An arginine near the N-terminus of the bacterial malonate decarboxylase acyl carrier protein marks the site considered here, a face of strands where leucines lie among glutamates and histidines. The binder is a nanobody, numbered sequentially along its chain. All structures are predicted, and every binding verdict is computed from them rather than measured.

Target: METLRFRFDGRQALPAGEHHALVGVVASGNLEVLLERLPLDGAMEIHIVTAARGFGEIWQAVLGDFAARHPLRDLRISINDVGATPAVVSLRLSQALEALQESAP

Starting binder: EVQLVESGGGLVQAGGSLRLSCAASGFTVSDYYMYWYRQAPGKQRVVVASIIEDGTIVYSNSVKGRFTISRDNAKNTVYLQMNSLKPEDTAVYYCARVGLDYDKFAYHWGQGTQVTVSS

Predicted starting complex, target first:
Amino acid sequence: METLRFRFDGRQALPAGEHHALVGVVASGNLEVLLERLPLDGAMEIHIVTAARGFGEIWQAVLGDFAARHPLRDLRISINDVGATPAVVSLRLSQALEALQESAP
Amino acid sequence: EVQLVESGGGLVQAGGSLRLSCAASGFTVSDYYMYWYRQAPGKQRVVVASIIEDGTIVYSNSVKGRFTISRDNAKNTVYLQMNSLKPEDTAVYYCARVGLDYDKFAYHWGQGTQVTVSS
Repeated sequence: METLRFRFDGRQALPAGEHHALVGVVASGNLEVLLERLPLDGAMEIHIVTAARGFGEIWQAVLGDFAARHPLRDLRISINDVGATPAVVSLRLSQALEALQESAP
Repeated sequence: EVQLVESGGGLVQAGGSLRLSCAASGFTVSDYYMYWYRQAPGKQRVVVASIIEDGTIVYSNSVKGRFTISRDNAKNTVYLQMNSLKPEDTAVYYCARVGLDYDKFAYHWGQGTQVTVSS
């Protein structure tokens, strides 16, 4: 089990909504994503606990691409990964963003 | 079993101070992300302050400079020292633990303690 942390500059504010959203499943080849609205001085922080060791460069690439497409500010994304592929990671992150925004009227 | 018990709330005049306590049992506070949230009438529950395992602290802009989060690992307790209180700080204050509960992320909440600031 490996723990990784990434920090990206954000520019876009999240719409108003719930303080957190939790999506995904804890199953082989999948992941669970927790999004939290936090005052992070304009940053997006991504914290990862993963069952797969030694994939830091792949995580950097996938998350860097996500952050470039979604430069959100004041958001912590926590990931509980059970061996997901980059495509599954990208899908779950997009689903989590939708879930966080859907709880706003 | 995980329990969080908040105390120290009450009625106070503007400009006053209160210290909230969150006594935790069933886990070690320094192993988790610990949060203070508040919920004003008719509003959503929002973060006030947090402290994570390595001692990194975050404050909302509305309380920065006035509130201080701390923890006492010997007492397994998290505190929120609230100074220069304003009527806008009136809310139910909740302590929360966030992290893995076995293999899944979970929030654990206390019951909350009422803080009322009169003008």

Each mutant is compared with the parent sequence, meaning the best design so far. Residues belong to the binder unless marked as the target's.

The binder bearing Y to N at position 107 is predicted to engage the target far less tightly than the parent sequence does. In CDR3, Y107 rests against target H20, L34 and E36 and hydrogen-bonds to that glutamate. The short, polar asparagine probably covers this patch poorly, and the mutant has no reliable pose.

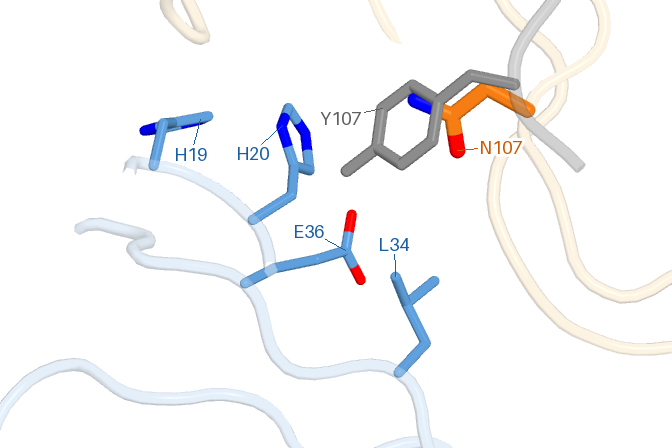
Y to N at position 107, with the old side chain gray, the new one orange, and target H19, H20, L34 and E36 blue. Here and below, any dashes link polar atoms that lie close in one sampled model; the text goes by what most predictions agree on, which may be fewer bonds.

Note that Y to P at position 59 is expected to weaken the complex greatly. Y59 in CDR2 only grazes target P39, so lost contact hardly explains why the mutant fails to dock convincingly. Proline may distort the nanobody's own backbone.

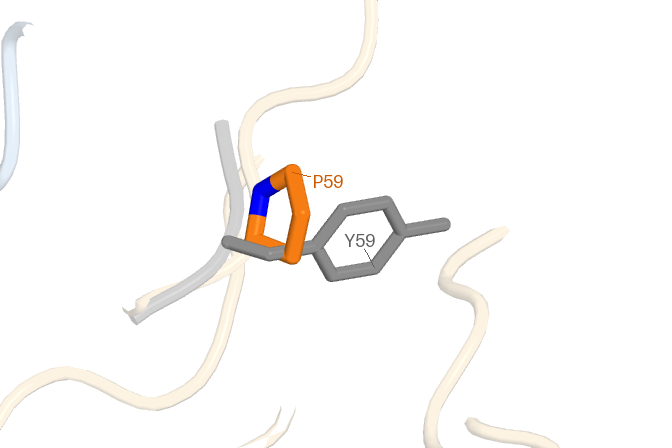
Y to P at position 59, overlaid on the parent pose, with no target residue near enough to draw.

It would seem that E to S at position 53, with F to L at position 105, leaves predicted affinity much lower. E53 in CDR2 forms a salt bridge with target R5, while F105 in CDR3 nestles among target L22, E32, L34, S78, I79 and N80. Charge and ring disappear together, so neither can be singled out for the uncertain pose.

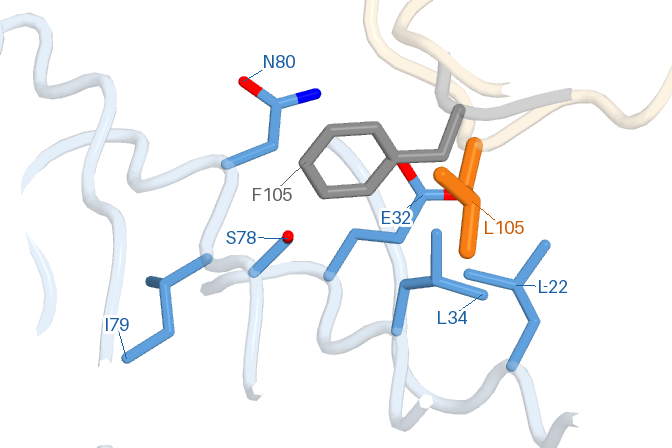
F to L at position 105, overlaid on the parent pose, among target L22, E32, L34, S78, I79 and N80.

The affinity forecast for Y to Q at position 107 is a steep decline from the parent sequence. Glutamine reaches farther than asparagine, yet again no dependable pose emerges. An amide seems a poor substitute for the ring beside target L34.

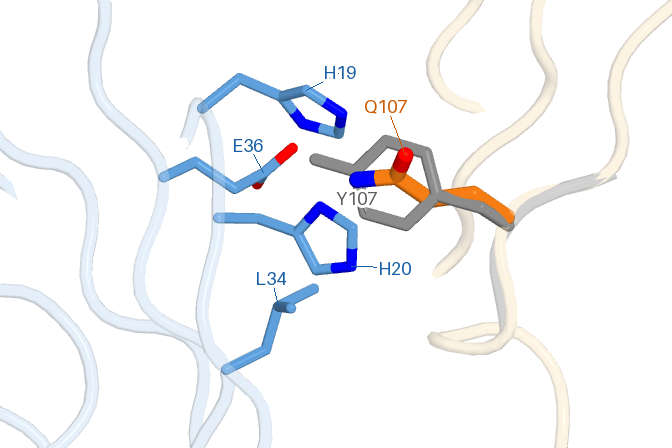
Y to Q at position 107, overlaid on the parent pose, near target H20, L34 and E36.

For F to I at position 105, the model expects binding to fall. Isoleucine is still hydrophobic, but the binder's placement becomes uncertain, suggesting that the surface around target L22 and L34 prefers a flat ring to a branched chain.

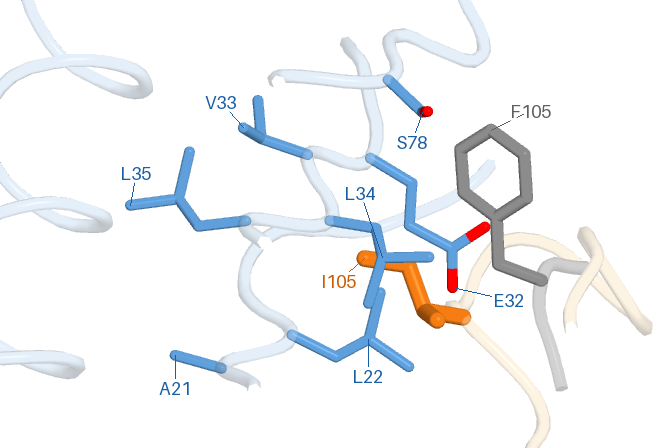
F to I at position 105, overlaid on the parent pose, near target L22, E32, L34 and S78.

The binder bearing E to D at position 53 and K to R at position 104 is predicted to engage more tightly than the parent sequence. The shorter D53 keeps the salt bridge to target R5. In CDR3, K104 leans on target V26, whereas R104 lies against target E32 and pairs with its charge. That new bridge is a plausible cause, although neither mutation is tested alone. Both are carried forward.

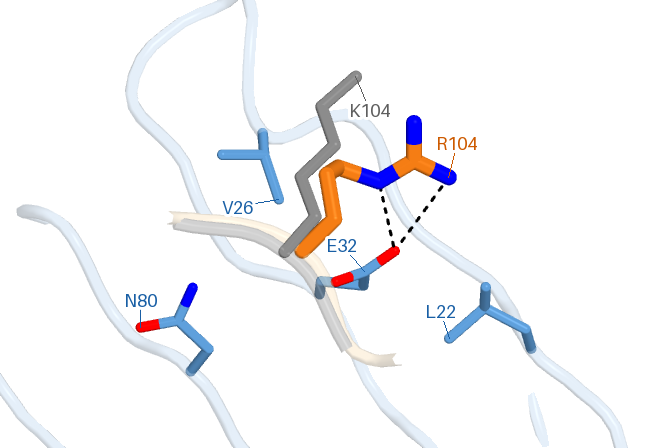
K to R at position 104, with target L22, V26, E32 and N80.

Note that L to H at position 100, with Y to F at position 107, is expected to weaken the complex severely. L100 in CDR3 contacts target N80, and histidine makes that position more polar. Phenylalanine lacks the hydroxyl with which Y107 bonds to target E36. No trustworthy pose remains, and either mutation could be responsible.

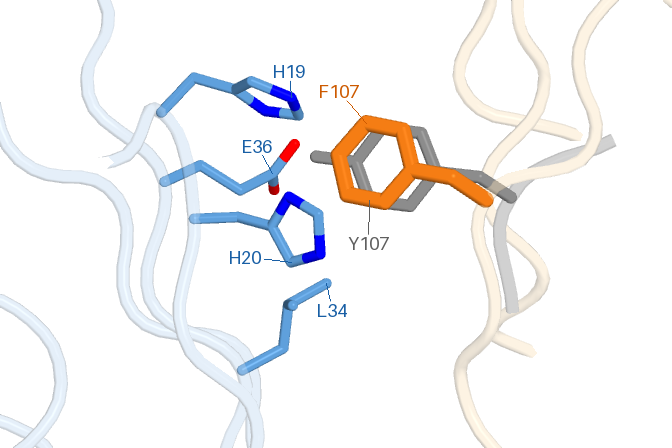
Y to F at position 107, with target H19, H20, L34 and E36.

It would seem that Y to I at position 107 leaves predicted affinity about where it was. Isoleucine still meets target H20 but gives up target L34 and the hydrogen bond to target E36, while framework V47 loses target P39. The hydrogen bond thus looks dispensable in this parent, perhaps provided that hydrophobic bulk remains. Y107 is retained.

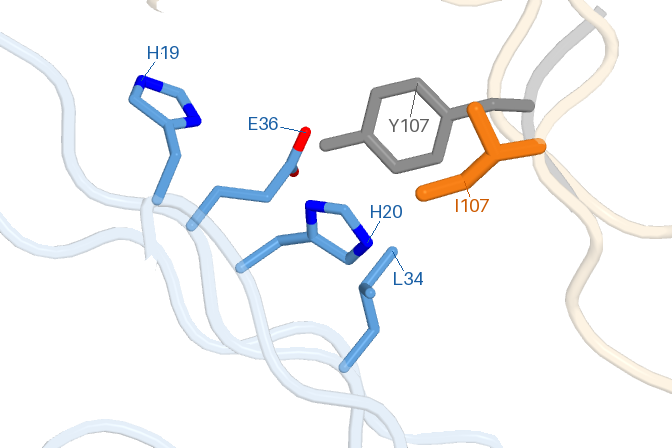
Y to I at position 107, with target H19, H20, L34 and E36.

The forecast for F to Q at position 105, with Y to H at position 107, is a sharp decline in affinity. Both rings that lie against target L34 give way to smaller, more polar groups. The pose becomes unreliable, plausibly because too little nonpolar cover is left.

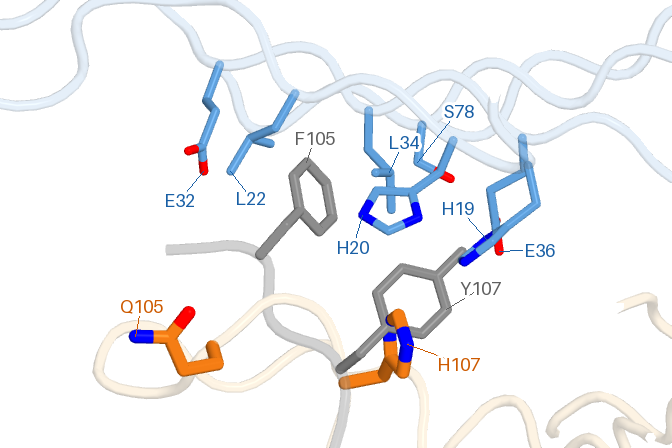
F to Q at position 105 and Y to H at position 107, overlaid on the parent pose, near target H20, L22, E32, L34 and E36.

For I to D at position 52, with F to W at position 105, the model expects binding to fall. I52 in CDR2 only brushes target R5, H47 and R76, whereas D52 forms a salt bridge with target R5. W105 keeps the phenylalanine's neighbors and its backbone hydrogen bond to target E32, adding a bond to the backbone of target S78. D103 also gains contact with target V26. These gains do not explain the decline, which could reflect crowding or the cost of burying a charge.

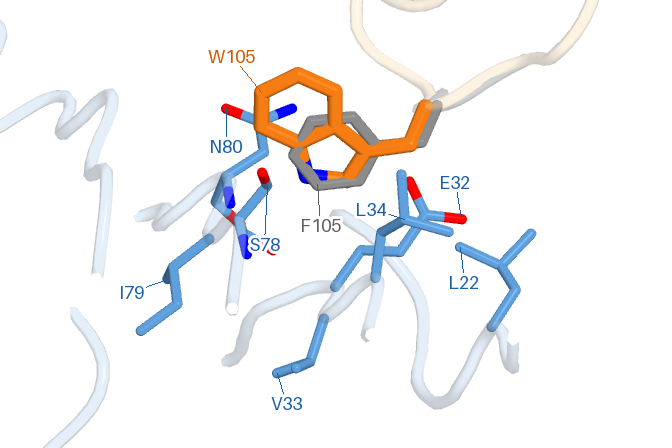
F to W at position 105, with target L22, E32, L34, S78 and N80.

The binder bearing D to K at position 53 is predicted to engage less tightly than the parent sequence. Lysine loses the salt bridge to target R5 and finds no lasting partner, and Y33 loses its hydrogen bond to the same arginine. A positive charge probably suits this neighbor poorly.

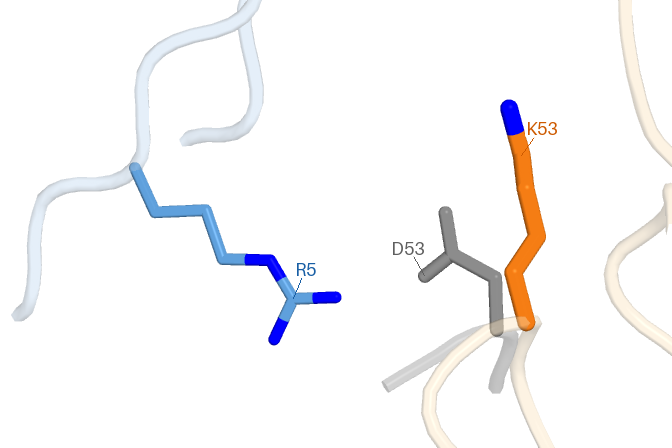
D to K at position 53, with target R5.

Note that D to G at position 103 is expected to strengthen the complex. This CDR3 residue hydrogen-bonds to target N80 through its backbone, which glycine does too. The contacts offer no explanation, but shedding the side chain may let the loop settle more comfortably. G103 enters the parent sequence.

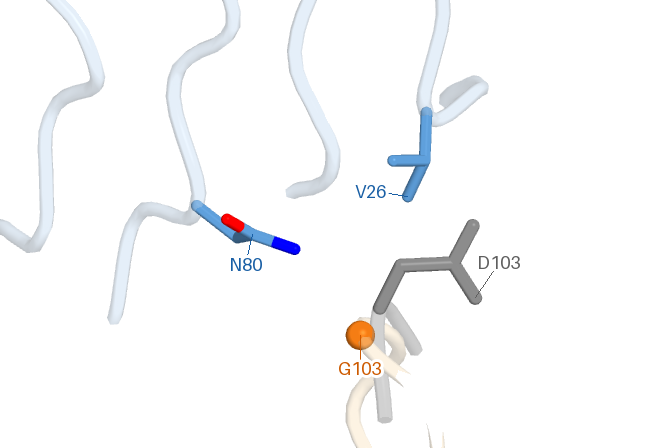
D to G at position 103, with target V26 and N80.

It would seem that F to L at position 105, now alone, leaves predicted affinity far lower. Without the ring against target L22 and L34, the binder has no well-defined pose. As with isoleucine, hydrophobicity by itself appears insufficient.

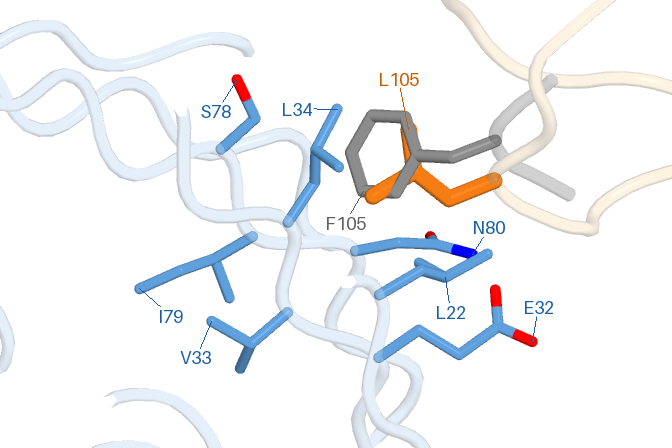
F to L at position 105, with target L22, E32, L34, S78 and N80.

The affinity forecast for G to R at position 103 is a decline from the parent sequence. The backbone bond to target N80 survives, and contacts even appear between R104 and target E32, Y107 and target E36, and W109 and target H19. They do not account for the result, which would fit a loop that benefits from glycine's small size or flexibility.

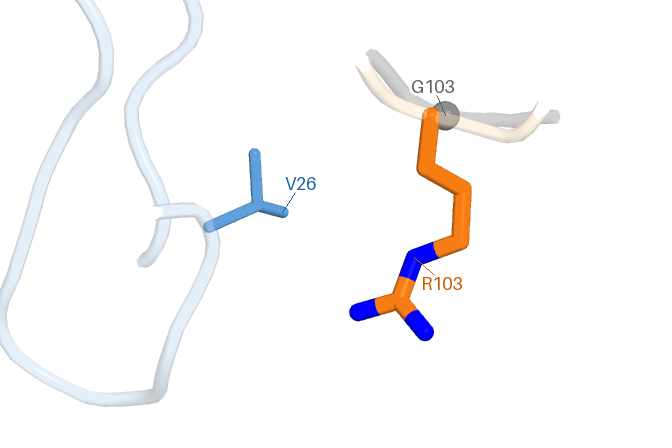
G to R at position 103, with target V26.

For V to S at position 58, the model expects binding to rise. V58 in CDR2 presses against the target loop at P39 and L40. Serine only skims that proline, while Y33 gains contact with target R76. A smaller, polar residue may let the neighboring surface seat better. S58 is carried forward.

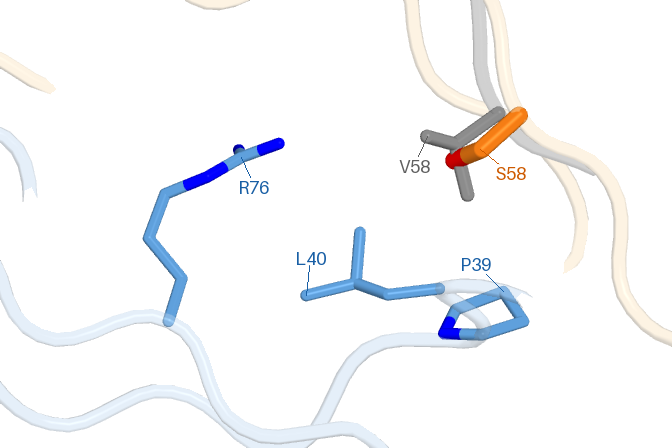
V to S at position 58, with target P39, L40 and R76.

The binder bearing I to D at position 52 and Y to Q at position 107 is predicted to engage less tightly than the parent sequence. D52 forms a salt bridge with target R76 but sits near the like charge of target E45. Q107 touches and hydrogen-bonds to target H20 while losing target L34 and E36, and Y35 loses its bond to target R76. Repulsion and lost packing may both contribute.

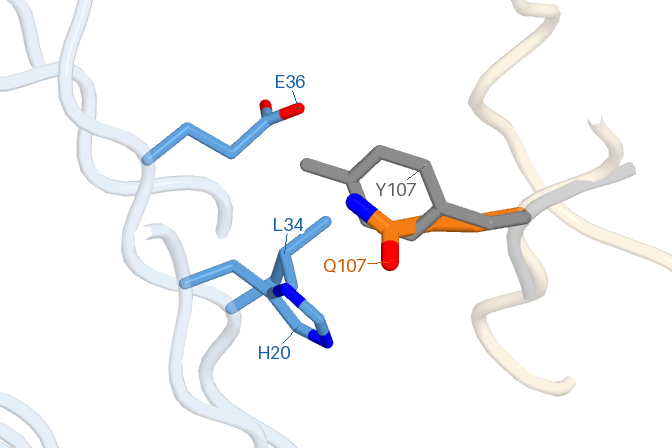
Y to Q at position 107, with target H20, L34 and E36.

Note that Y to W at position 33 is expected to weaken the complex greatly. In CDR1, tryptophan still lies against target H47 and R76, but the tyrosine's hydrogen bonds to target R5 and H47 vanish, as does the contact of V47 with target P39. This polar patch seems to need a well-placed hydroxyl as well as a ring.

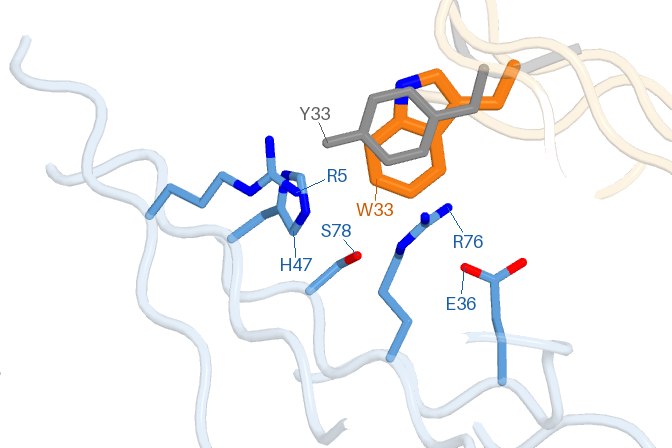
Y to W at position 33, with target R5, H47 and R76.

It would seem that Y to W at position 35 leaves predicted affinity much lower. Y35, also in CDR1, hydrogen-bonds to target E36 and R76 and rests against target E36 and L38. The bulkier indole probably cannot reproduce that arrangement, and no credible pose results.

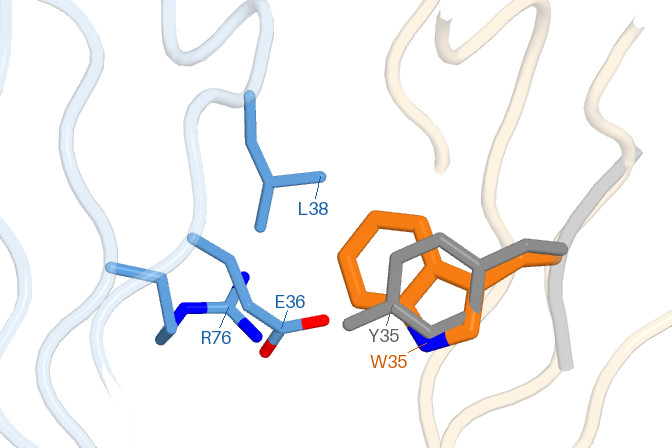
Y to W at position 35, with target E36, L38 and R76.

The best design overall carries E to D at position 53, V to S at position 58, D to G at position 103 and K to R at position 104. Its predicted binding is far better than that of the starting binder, with moderate confidence in the modelled interface.

Final binder: EVQLVESGGGLVQAGGSLRLSCAASGFTVSDYYMYWYRQAPGKQRVVVASIIDDGTISYSNSVKGRFTISRDNAKNTVYLQMNSLKPEDTAVYYCARVGLDYGRFAYHWGQGTQVTVSS

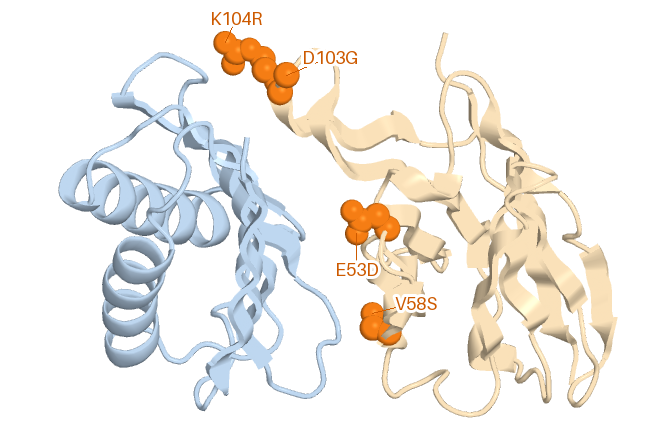
The final complex, with the target pale blue, the binder pale orange and side chains that differ from the start as orange spheres.

The predictions favor an interface carried by F105, against the target strands around L22 and L34, and by Y33 and Y35, whose hydroxyls reach target R5, H47, E36 and R76. Position 107 appears to want hydrophobic bulk, with isoleucine about matching tyrosine. Around these, the favored design has an acid at 53 facing target R5 and an arginine at 104 facing target E32, along with glycine at 103 and a small, polar serine at 58.

The predictions argue against aliphatic replacements at 105, amides at 107, tryptophan at 33 or 35, a positive side chain at 53 or 103, and proline at 59. They also caution against judging a mutant by added contacts, since some mutants gain them and still fare worse, while trimming the side chain at 58 or 103 improves expected binding.